The target was a thioesterase superfamily protein from Tepidicaulis.

Target sequence: MTTAGSDARQELEDNPPAGFEPSRTRGPFSSHNGPFYHKTSDDGFWHGLRLRRRHCNSRGIVHGGMLMTFADGVLATAVFRAVKRPSVTVKINAEFLASAKEGGWLQGTAHVTQVDGDVVFVRGHIESEGRQVVAATGVFKLLGG

Starting antibody Fv, numbered sequentially along each chain: VH: QVQLQESGAEVMKPGASVKISCKATGYTLTDYDIEWMKQRPGGGLEYIGEIDLQFDFIYYNEKFKGKATFTADTSSNTAYMQLSSLTSEDSAVYYCARSSEGPDYWGQGTTLTVSS VL: DIELTQSPATLSVTPGDSVSLSCRASQSVYTLLHWYQQKSHEPPRLLIKYASQLHSGIPSRFSGSGSGTDFTLSINSVETEDFGMYFCGQKYKQPKTFGGGTKLEIK

Folding the sequences together gives this model.
Amino acid sequence: MTTAGSDARQELEDNPPAGFEPSRTRGPFSSHNGPFYHKTSDDGFWHGLRLRRRHCNSRGIVHGGMLMTFADGVLATAVFRAVKRPSVTVKINAEFLASAKEGGWLQGTAHVTQVDGDVVFVRGHIESEGRQVVAATGVFKLLGG
Amino acid sequence: QVQLQESGAEVMKPGASVKISCKATGYTLTDYDIEWMKQRPGGGLEYIGEIDLQFDFIYYNEKFKGKATFTADTSSNTAYMQLSSLTSEDSAVYYCARSSEGPDYWGQGTTLTVSS
Amino acid sequence: DIELTQSPATLSVTPGDSVSLSCRASQSVYTLLHWYQQKSHEPPRLLIKYASQLHSGIPSRFSGSGSGTDFTLSINSVETEDFGMYFCGQKYKQPKTFGGGTKLEIK
Repeated sequence: MTTAGSDARQELEDNPPAGFEPSRTRGPFSSHNGPFYHKTSDDGFWHGLRLRRRHCNSRGIVHGGMLMTFADGVLATAVFRAVKRPSVTVKINAEFLASAKEGGWLQGTAHVTQVDGDVVFVRGHIESEGRQVVAATGVFKLLGG
Repeated sequence: QVQLQESGAEVMKPGASVKISCKATGYTLTDYDIEWMKQRPGGGLEYIGEIDLQFDFIYYNEKFKGKATFTADTSSNTAYMQLSSLTSEDSAVYYCARSSEGPDYWGQGTTLTVSS
Repeated sequence: DIELTQSPATLSVTPGDSVSLSCRASQSVYTLLHWYQQKSHEPPRLLIKYASQLHSGIPSRFSGSGSGTDFTLSINSVETEDFGMYFCGQKYKQPKTFGGGTKLEIK
């Protein structure tokens, strides 16, 4: 079995919405929780994930930790796209506003709101099936500075 | 020193296509975004879009979808923009720029003239 | 698209004067607004990042302020090399957009 063959089958099963493409895997954590998807549009750079049983609690509701994992990726990517420097997470605030279920499509986007020296402020949200699931903010510290 | 060298001025007929090159020296092309801008006589700047070579994605301003196509050749450290189906409205100076927090190094510009 | 309106369109000054250029956004861009200078027959160059942060190599007579929708570029004691066009540009939302520019010219 090749990685390319396995990825192609997973994408068919995930059935991402139009415009989403598979994101490159960046490491073992992302590989385990993915595959992730992305879409570039006028209203944002969107991240996507098809929710599977492995992302959910025993009731088929997405685990809060998985939502935080997804949020961290969404916020951190927005930081890197804006400043093109590596960073570390200092703080993530998340408000869990609705549940998302196994089989649902999870997507999120974020925008940087302030860059103050080496400290970057970002806000974003995560939605599923037309409902807002998470409102998130983050503080990131730029490295190499 | 970081430099972006664009291809030279072009005079083209309506309906033709042109490919503008942007050769990077002093850094590795894939480490930064390349943004593309259009500037018509009278000075206004328009953002055409960008290519992110680290994450392999492209954004096109809706006004330029179907008009502009971005590519890159990492072996020659060169980015490209193709403009298709040229009209007189495409006559302008075109810039590529390396971008991190903003476009900090710009090419010298490629003047495109489209005339019958 | 986020529109940026610059004023005045033209500003005529004598070297040594101090000036301020305005950029107003059609919606909040927070602090994600940059300022650029373009001299005749040259590409633009980045002056100010994120509304107020001086870009490397730019003289300290340039400064920026503002957030949200109202932004100002200030030049303290204009020098002859400063004449040219000045643009603001936002990177908060796609598509990135530029203002129409302010021409700084000798009186």

Every structure and binding outcome described here was computed rather than measured.

## Heavy-chain 59, light-chain 91

The edits were Y to L at heavy-chain position 59 and K to N at light-chain position 91. Y59 had touched target T40 and hydrogen-bonded to D42, while K91 had bonded to the target's A82 backbone. Under these edits, predicted binding was worse. No reliable pose emerged, but leucine lacks tyrosine's hydroxyl and asparagine lacks lysine's reach.

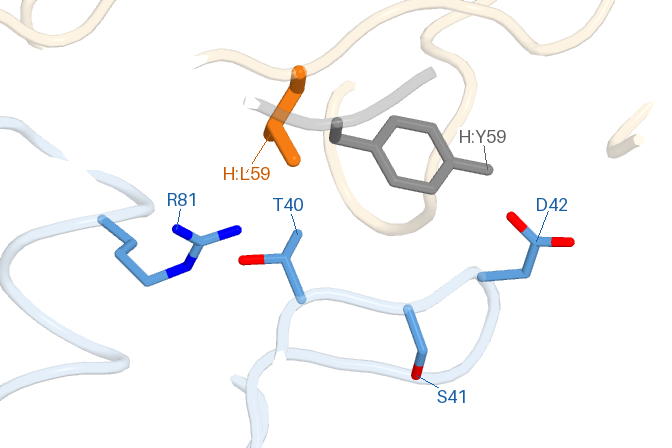
Heavy-chain Y to L at position 59 (old side chain gray, new orange), with target T40, S41, D42 and R81 in blue. The close-ups each come from a single predicted structure, whose polar contacts are dashed; some don't hold up in repeat predictions, and the text doesn't count them.

## Heavy-chain 101, light-chain 53

Heavy-chain E101, against target V83, became W, and light-chain Q53, bonded to the target's V115 backbone, became D. These edits greatly weakened predicted binding and left the pose uncertain. Tryptophan's bulk or aspartate's shorter reach may have been responsible.

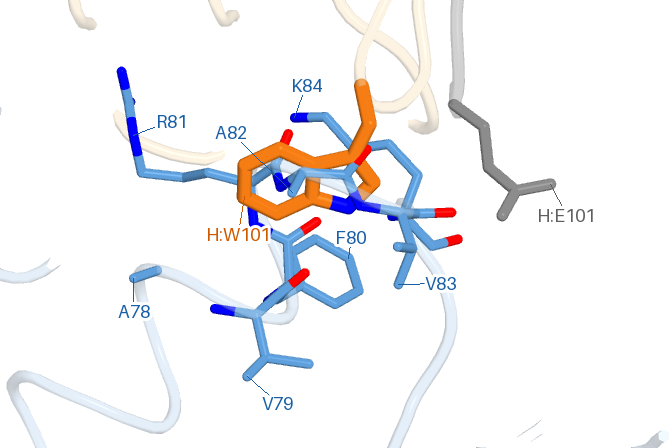
Heavy-chain E to W at position 101, laid onto the template's pose near target A78 through K84.

## Light-chain 92 and 93

The light-chain edits were Y to Q at position 92 and K to Q at position 93. Y92 had rested on target H111, which K93 only grazed. The predicted result was a large loss relative to the template. The variant could not be placed reliably, though losing the aromatic contact was a plausible cause.

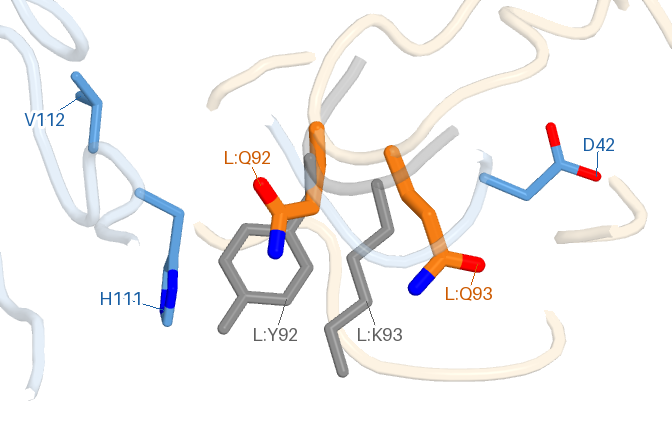
Light-chain Y to Q at position 92 and K to Q at position 93, with target D42, H111 and V112.

## Heavy-chain 101

A single edit, E to T at heavy-chain position 101, replaced the CDR-H3 residue lying against target V83. It severely impaired predicted binding, and no dependable pose was found. Glutamate's length or charge may have mattered, but its contact with valine did not explain so large an effect.

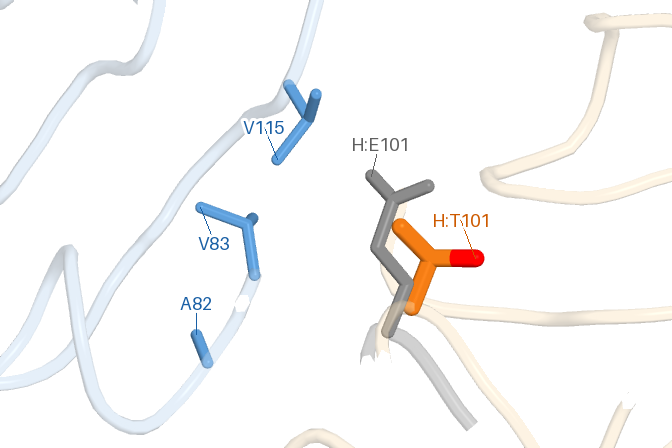
Heavy-chain E to T at position 101, with target A82, V83 and V115.

## Heavy-chain 100, light-chain 32

Heavy-chain S100, beside target K84, became W, and light-chain L32, against target V112 and T113, became S. Predicted binding deteriorated sharply, with no settled pose. Tryptophan may have crowded the interface, or serine may have given up useful nonpolar contact.

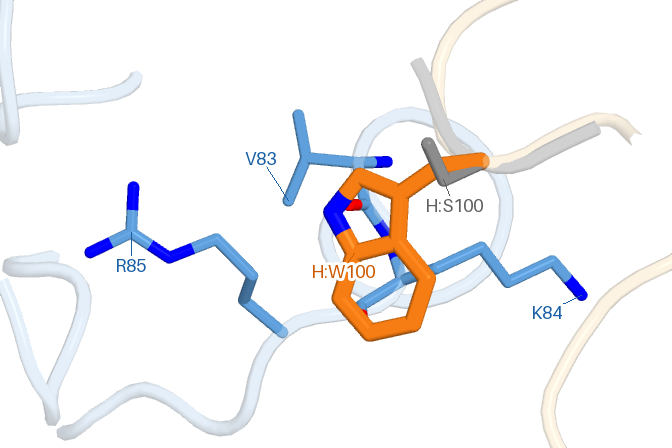
Heavy-chain S to W at position 100, laid onto the template's pose near target V83, K84 and R85.

## Heavy-chain 54 and 101

The heavy-chain edits were Q to L at position 54 and E to M at position 101. Q54 had touched target F80 and made a backbone hydrogen bond with R24, while E101 had met V83. The edits made the antibody bind far worse in prediction. The pose was unresolved, but methionine is about as long as glutamate, hinting that length alone was insufficient.

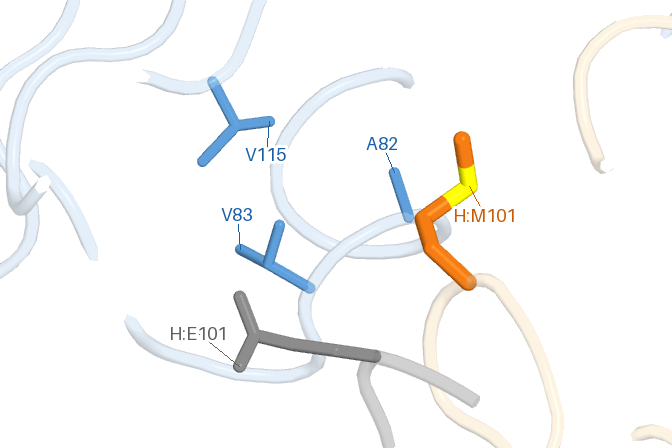
Heavy-chain E to M at position 101, with target A82, V83 and V115.

## Light-chain 95

The edit was P to Y at light-chain position 95, where the CDR-L3 proline had only brushed target D42. Under this edit, predicted binding was far better, and the variant became the template.

Y95 lay against target D42, and their backbones formed a hydrogen bond. Proline has no amide hydrogen to donate, so replacing it probably let the two loops pair. Heavy-chain Y59 also reached target S41 and light-chain Q94 reached T40, although heavy-chain D33 packed less against target K84.

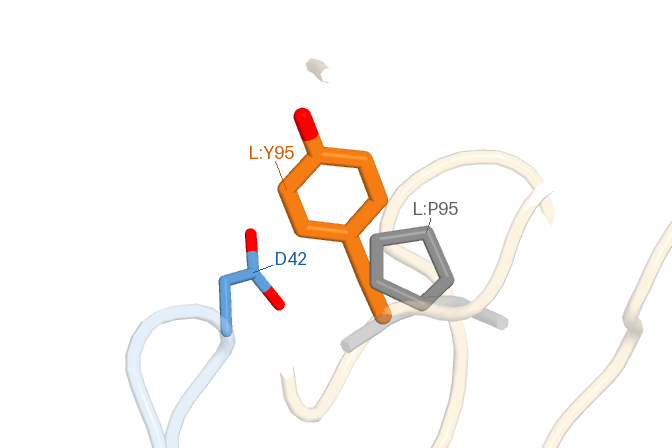
Light-chain P to Y at position 95, with target D42.

## Heavy-chain 100, light-chain 31

The edits were S to A at heavy-chain position 100, beside target K84, and T to H at light-chain position 31, which had hydrogen-bonded to the target's T113 backbone. They strengthened predicted binding, and both were carried forward.

A100 only skimmed target R81 through K84. H31 kept the bonds to target T113 and added contact with Q114. Broader coverage of this strand may have helped, though neither edit was tested alone.

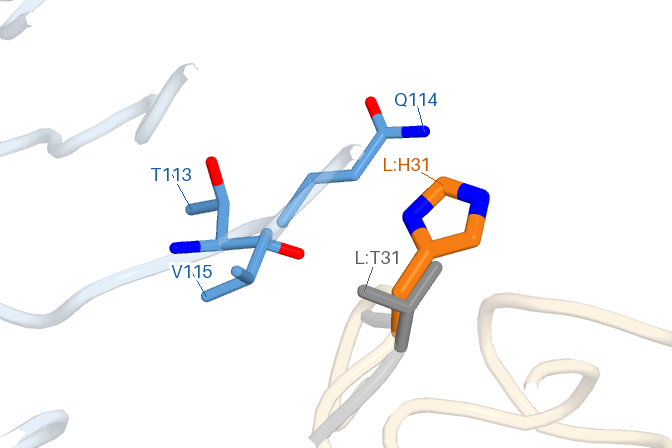
Light-chain T to H at position 31, with target T113, Q114 and V115.

## Heavy-chain 100, light-chain 30

Heavy-chain A100, just reaching the target's helix, became I. Light-chain Y30, which had touched target T113 and hydrogen-bonded to R123, became H. The predicted result was a loss relative to the template.

I100 met target V83, but H30 retained only T113, and light-chain K91 lost its bond to target A82. Histidine was probably too short to reach R123, and isoleucine may have nudged the helix away.

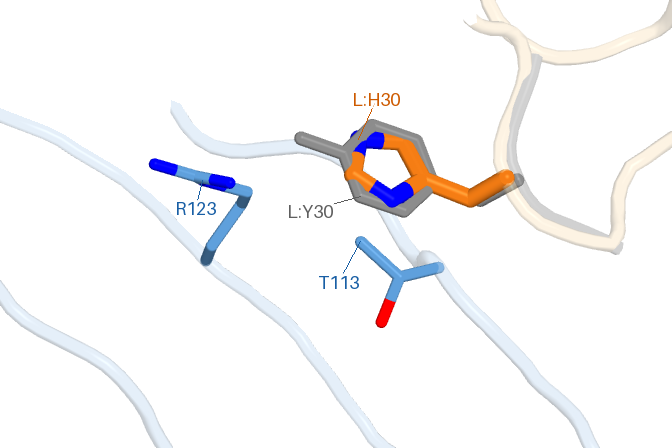
Light-chain Y to H at position 30, with target T113 and R123.

## Heavy-chain 33

The edit was D to Q at heavy-chain position 33, which had formed a salt bridge with target K84. It impaired predicted binding.

Q33 still touched the lysine but could not pair with its charge, the likely reason for the loss. Heavy-chain F57 also shifted from target H38 to T40.

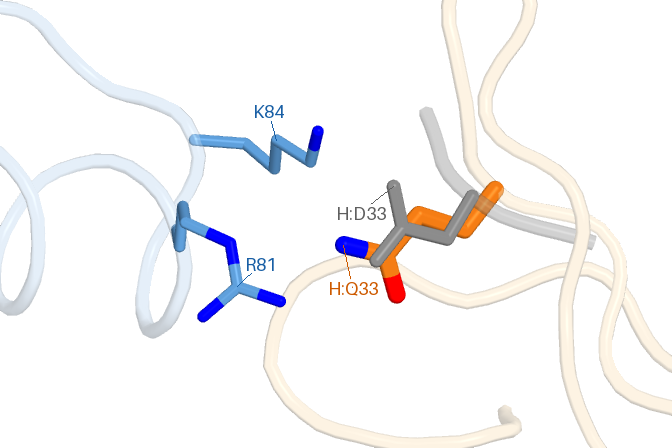
Heavy-chain D to Q at position 33, with target R81 and K84.

## Heavy-chain 54 and 57

The heavy-chain edits were Q to H at position 54, against target F80, and F to Y at position 57, against target H38 and F45. Predicted binding held about steady, and the template was retained.

H54 kept target F80 and made a backbone hydrogen bond with R24, while Y57 kept F45 but lost H38. The changes may have offset each other.

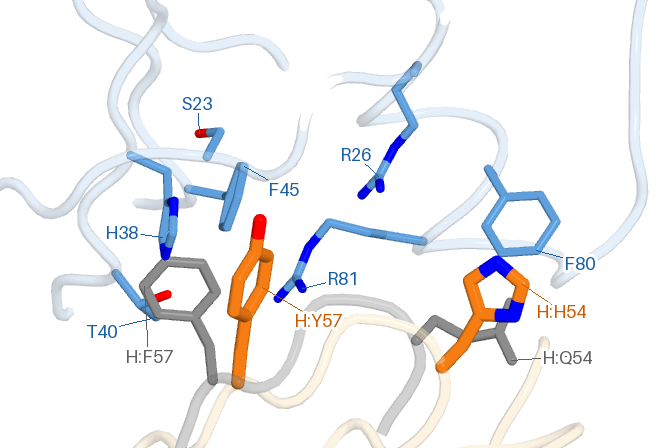
Heavy-chain F to Y at position 57 and Q to H at position 54, with target residues including H38, F45 and F80.

## Heavy-chain 57, light-chain 32

The edits were F to W at heavy-chain position 57, against target H38 and F45, and L to V at light-chain position 32, against target V112 and T113. They made the antibody bind better in prediction, and both entered the template.

W57 kept its neighbours and added target T77 and R81, while V32 touched only T113. Heavy-chain D33 regained its packing against target K84, and light-chain K91 lost its bond to target A82. The larger ring, spanning strand and helix, plausibly helped, though its effect was not isolated.

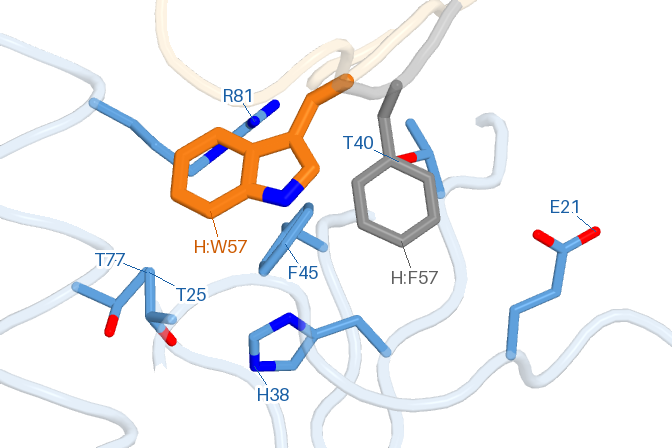
Heavy-chain F to W at position 57, with target residues including H38, F45, T77 and R81.

## Heavy-chain 52, light-chain 30

Heavy-chain D52, salt-bridged to target K84, became F, and light-chain Y30, against target T113 and bonded to R123, became E. Under these edits, predicted binding was worse.

F52 lay against target F80 and K84, and E30 formed a salt bridge with R123. However, the bridge from position 52 was gone, as was one between heavy-chain E50 and target R81. The new contacts apparently did not repay those losses.

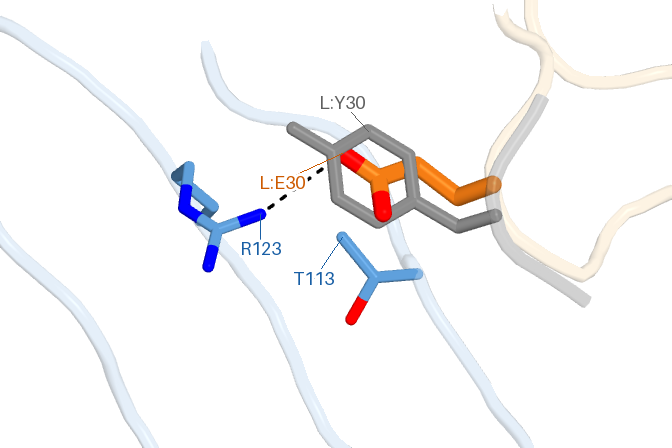
Light-chain Y to E at position 30, with target T113 and R123.

## Light-chain 50 and 92

The light-chain edits were Y to E at position 50, against target V115, and Y to S at position 92, against target H111 and V112. They greatly weakened predicted binding.

E50 stayed on target V115 and bonded to its backbone, but S92 scarcely reached H111, and light-chain Y30 lost target R123. Removing both rings probably loosened the hold on this strand.

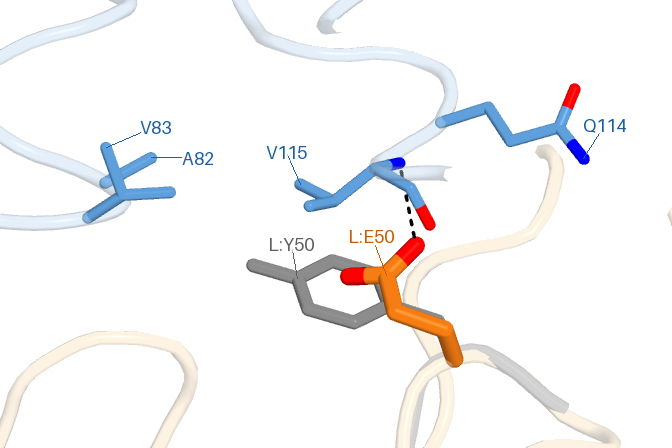
Light-chain Y to E at position 50, with target A82, V83, Q114 and V115.

## Heavy-chain 52, light-chain 50

Heavy-chain D52, paired with target K84, became A, and light-chain Y50, resting on target V115, became G. The predicted result was a large loss relative to the template.

Neither new residue kept a lasting contact. Heavy-chain E101 reached target V115, but this apparently could not replace both a salt bridge and an aromatic ring.

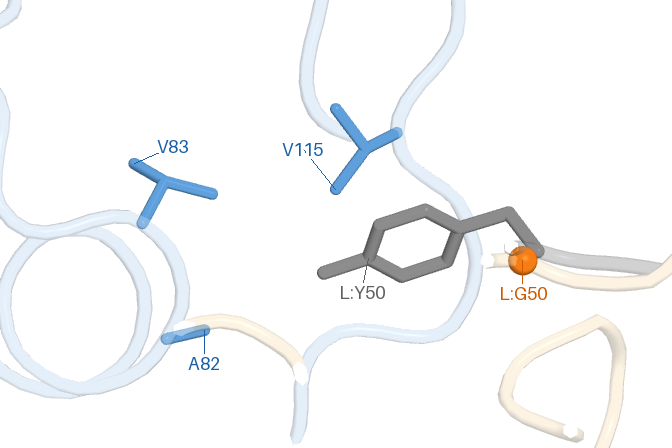
Light-chain Y to G at position 50, with target A82, V83 and V115.

## Light-chain 92 and 94

The light-chain edits were Y to K at position 92 and Q to R at position 94. Y92 had covered target H111 and V112, while Q94 had nestled against target T40, S41, D42 and G44 and hydrogen-bonded to R81. The pair severely impaired predicted binding.

K92 kept only target H111, R94 merely grazed D42 and D43, and light-chain Y30 lost its bond to target R123. Despite the acidic loop nearby, arginine probably fitted poorly in a snug site beside target R81.

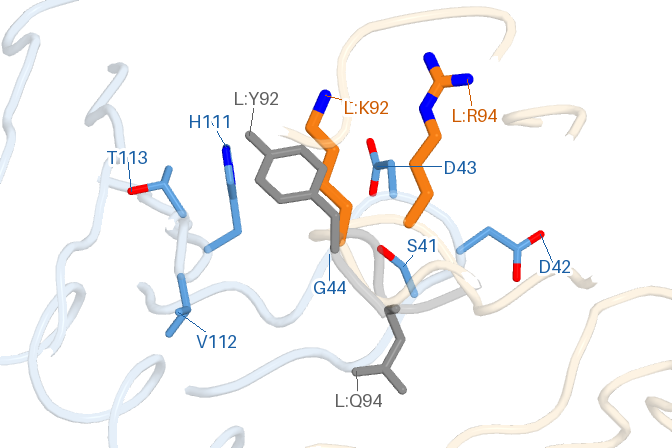
Light-chain Q to R at position 94 and Y to K at position 92, with target S41 through G44 and H111 through T113.

## Heavy-chain 52, light-chain 95

The edits were D to S at heavy-chain position 52, paired with target K84, and Y to F at light-chain position 95, bonded through its backbone to target D42. Predicted binding deteriorated.

F95 preserved the tyrosine's contacts, whereas S52 made no stable contact and heavy-chain E50 lost its bridge to target R81. The missing charge pairs were the likelier cause.

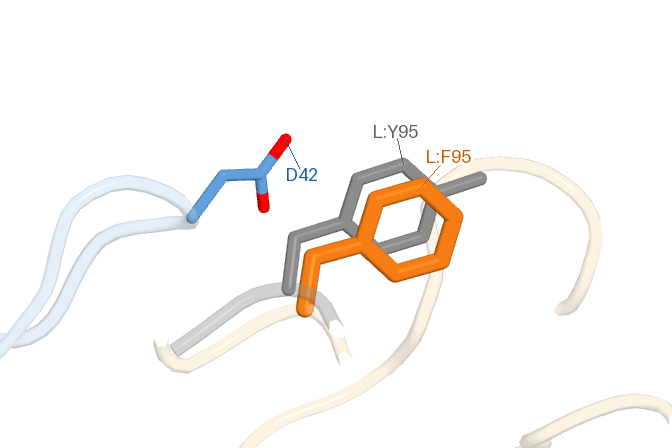
Light-chain Y to F at position 95, with target D42.

## What the predictions favored

The best design carried heavy-chain A100 and W57 with light-chain H31, V32 and Y95. It had a confidently modelled interface and far better predicted binding than the start.

Final sequence: VH: QVQLQESGAEVMKPGASVKISCKATGYTLTDYDIEWMKQRPGGGLEYIGEIDLQFDWIYYNEKFKGKATFTADTSSNTAYMQLSSLTSEDSAVYYCARSAEGPDYWGQGTTLTVSS VL: DIELTQSPATLSVTPGDSVSLSCRASQSVYHVLHWYQQKSHEPPRLLIKYASQLHSGIPSRFSGSGSGTDFTLSINSVETEDFGMYFCGQKYKQYKTFGGGTKLEIK

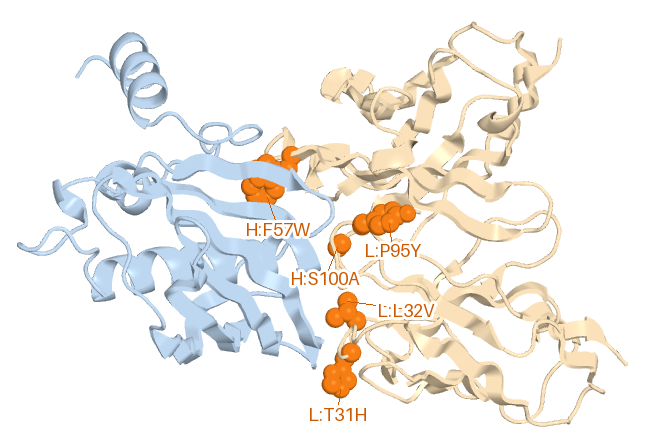
The final complex, with the target pale blue, the binder pale orange and the changed side chains as orange spheres.

At the target's D42 loop, the predictions favored an aromatic residue with a free backbone NH at light-chain 95, supported by light-chain Q94 and heavy-chain Y59. Along the target's H111 to V115 strand, they favored light-chain tyrosines at 30, 50 and 92, backbone bonds involving H31 and Q53, and a nonpolar residue at 32.

Around the target's helix, they favored heavy-chain acids at 33 and 52 for K84 and at 50 for R81, a large aromatic at 57, a small residue at 100 and glutamate at 101.

The changes to avoid were proline at light-chain 95, loss of heavy-chain D33 or E101 and, on the less certain evidence of paired edits, loss of heavy-chain D52, bulk at heavy-chain 100, arginine at light-chain 94 and removal of the tyrosine rings along the target's strand.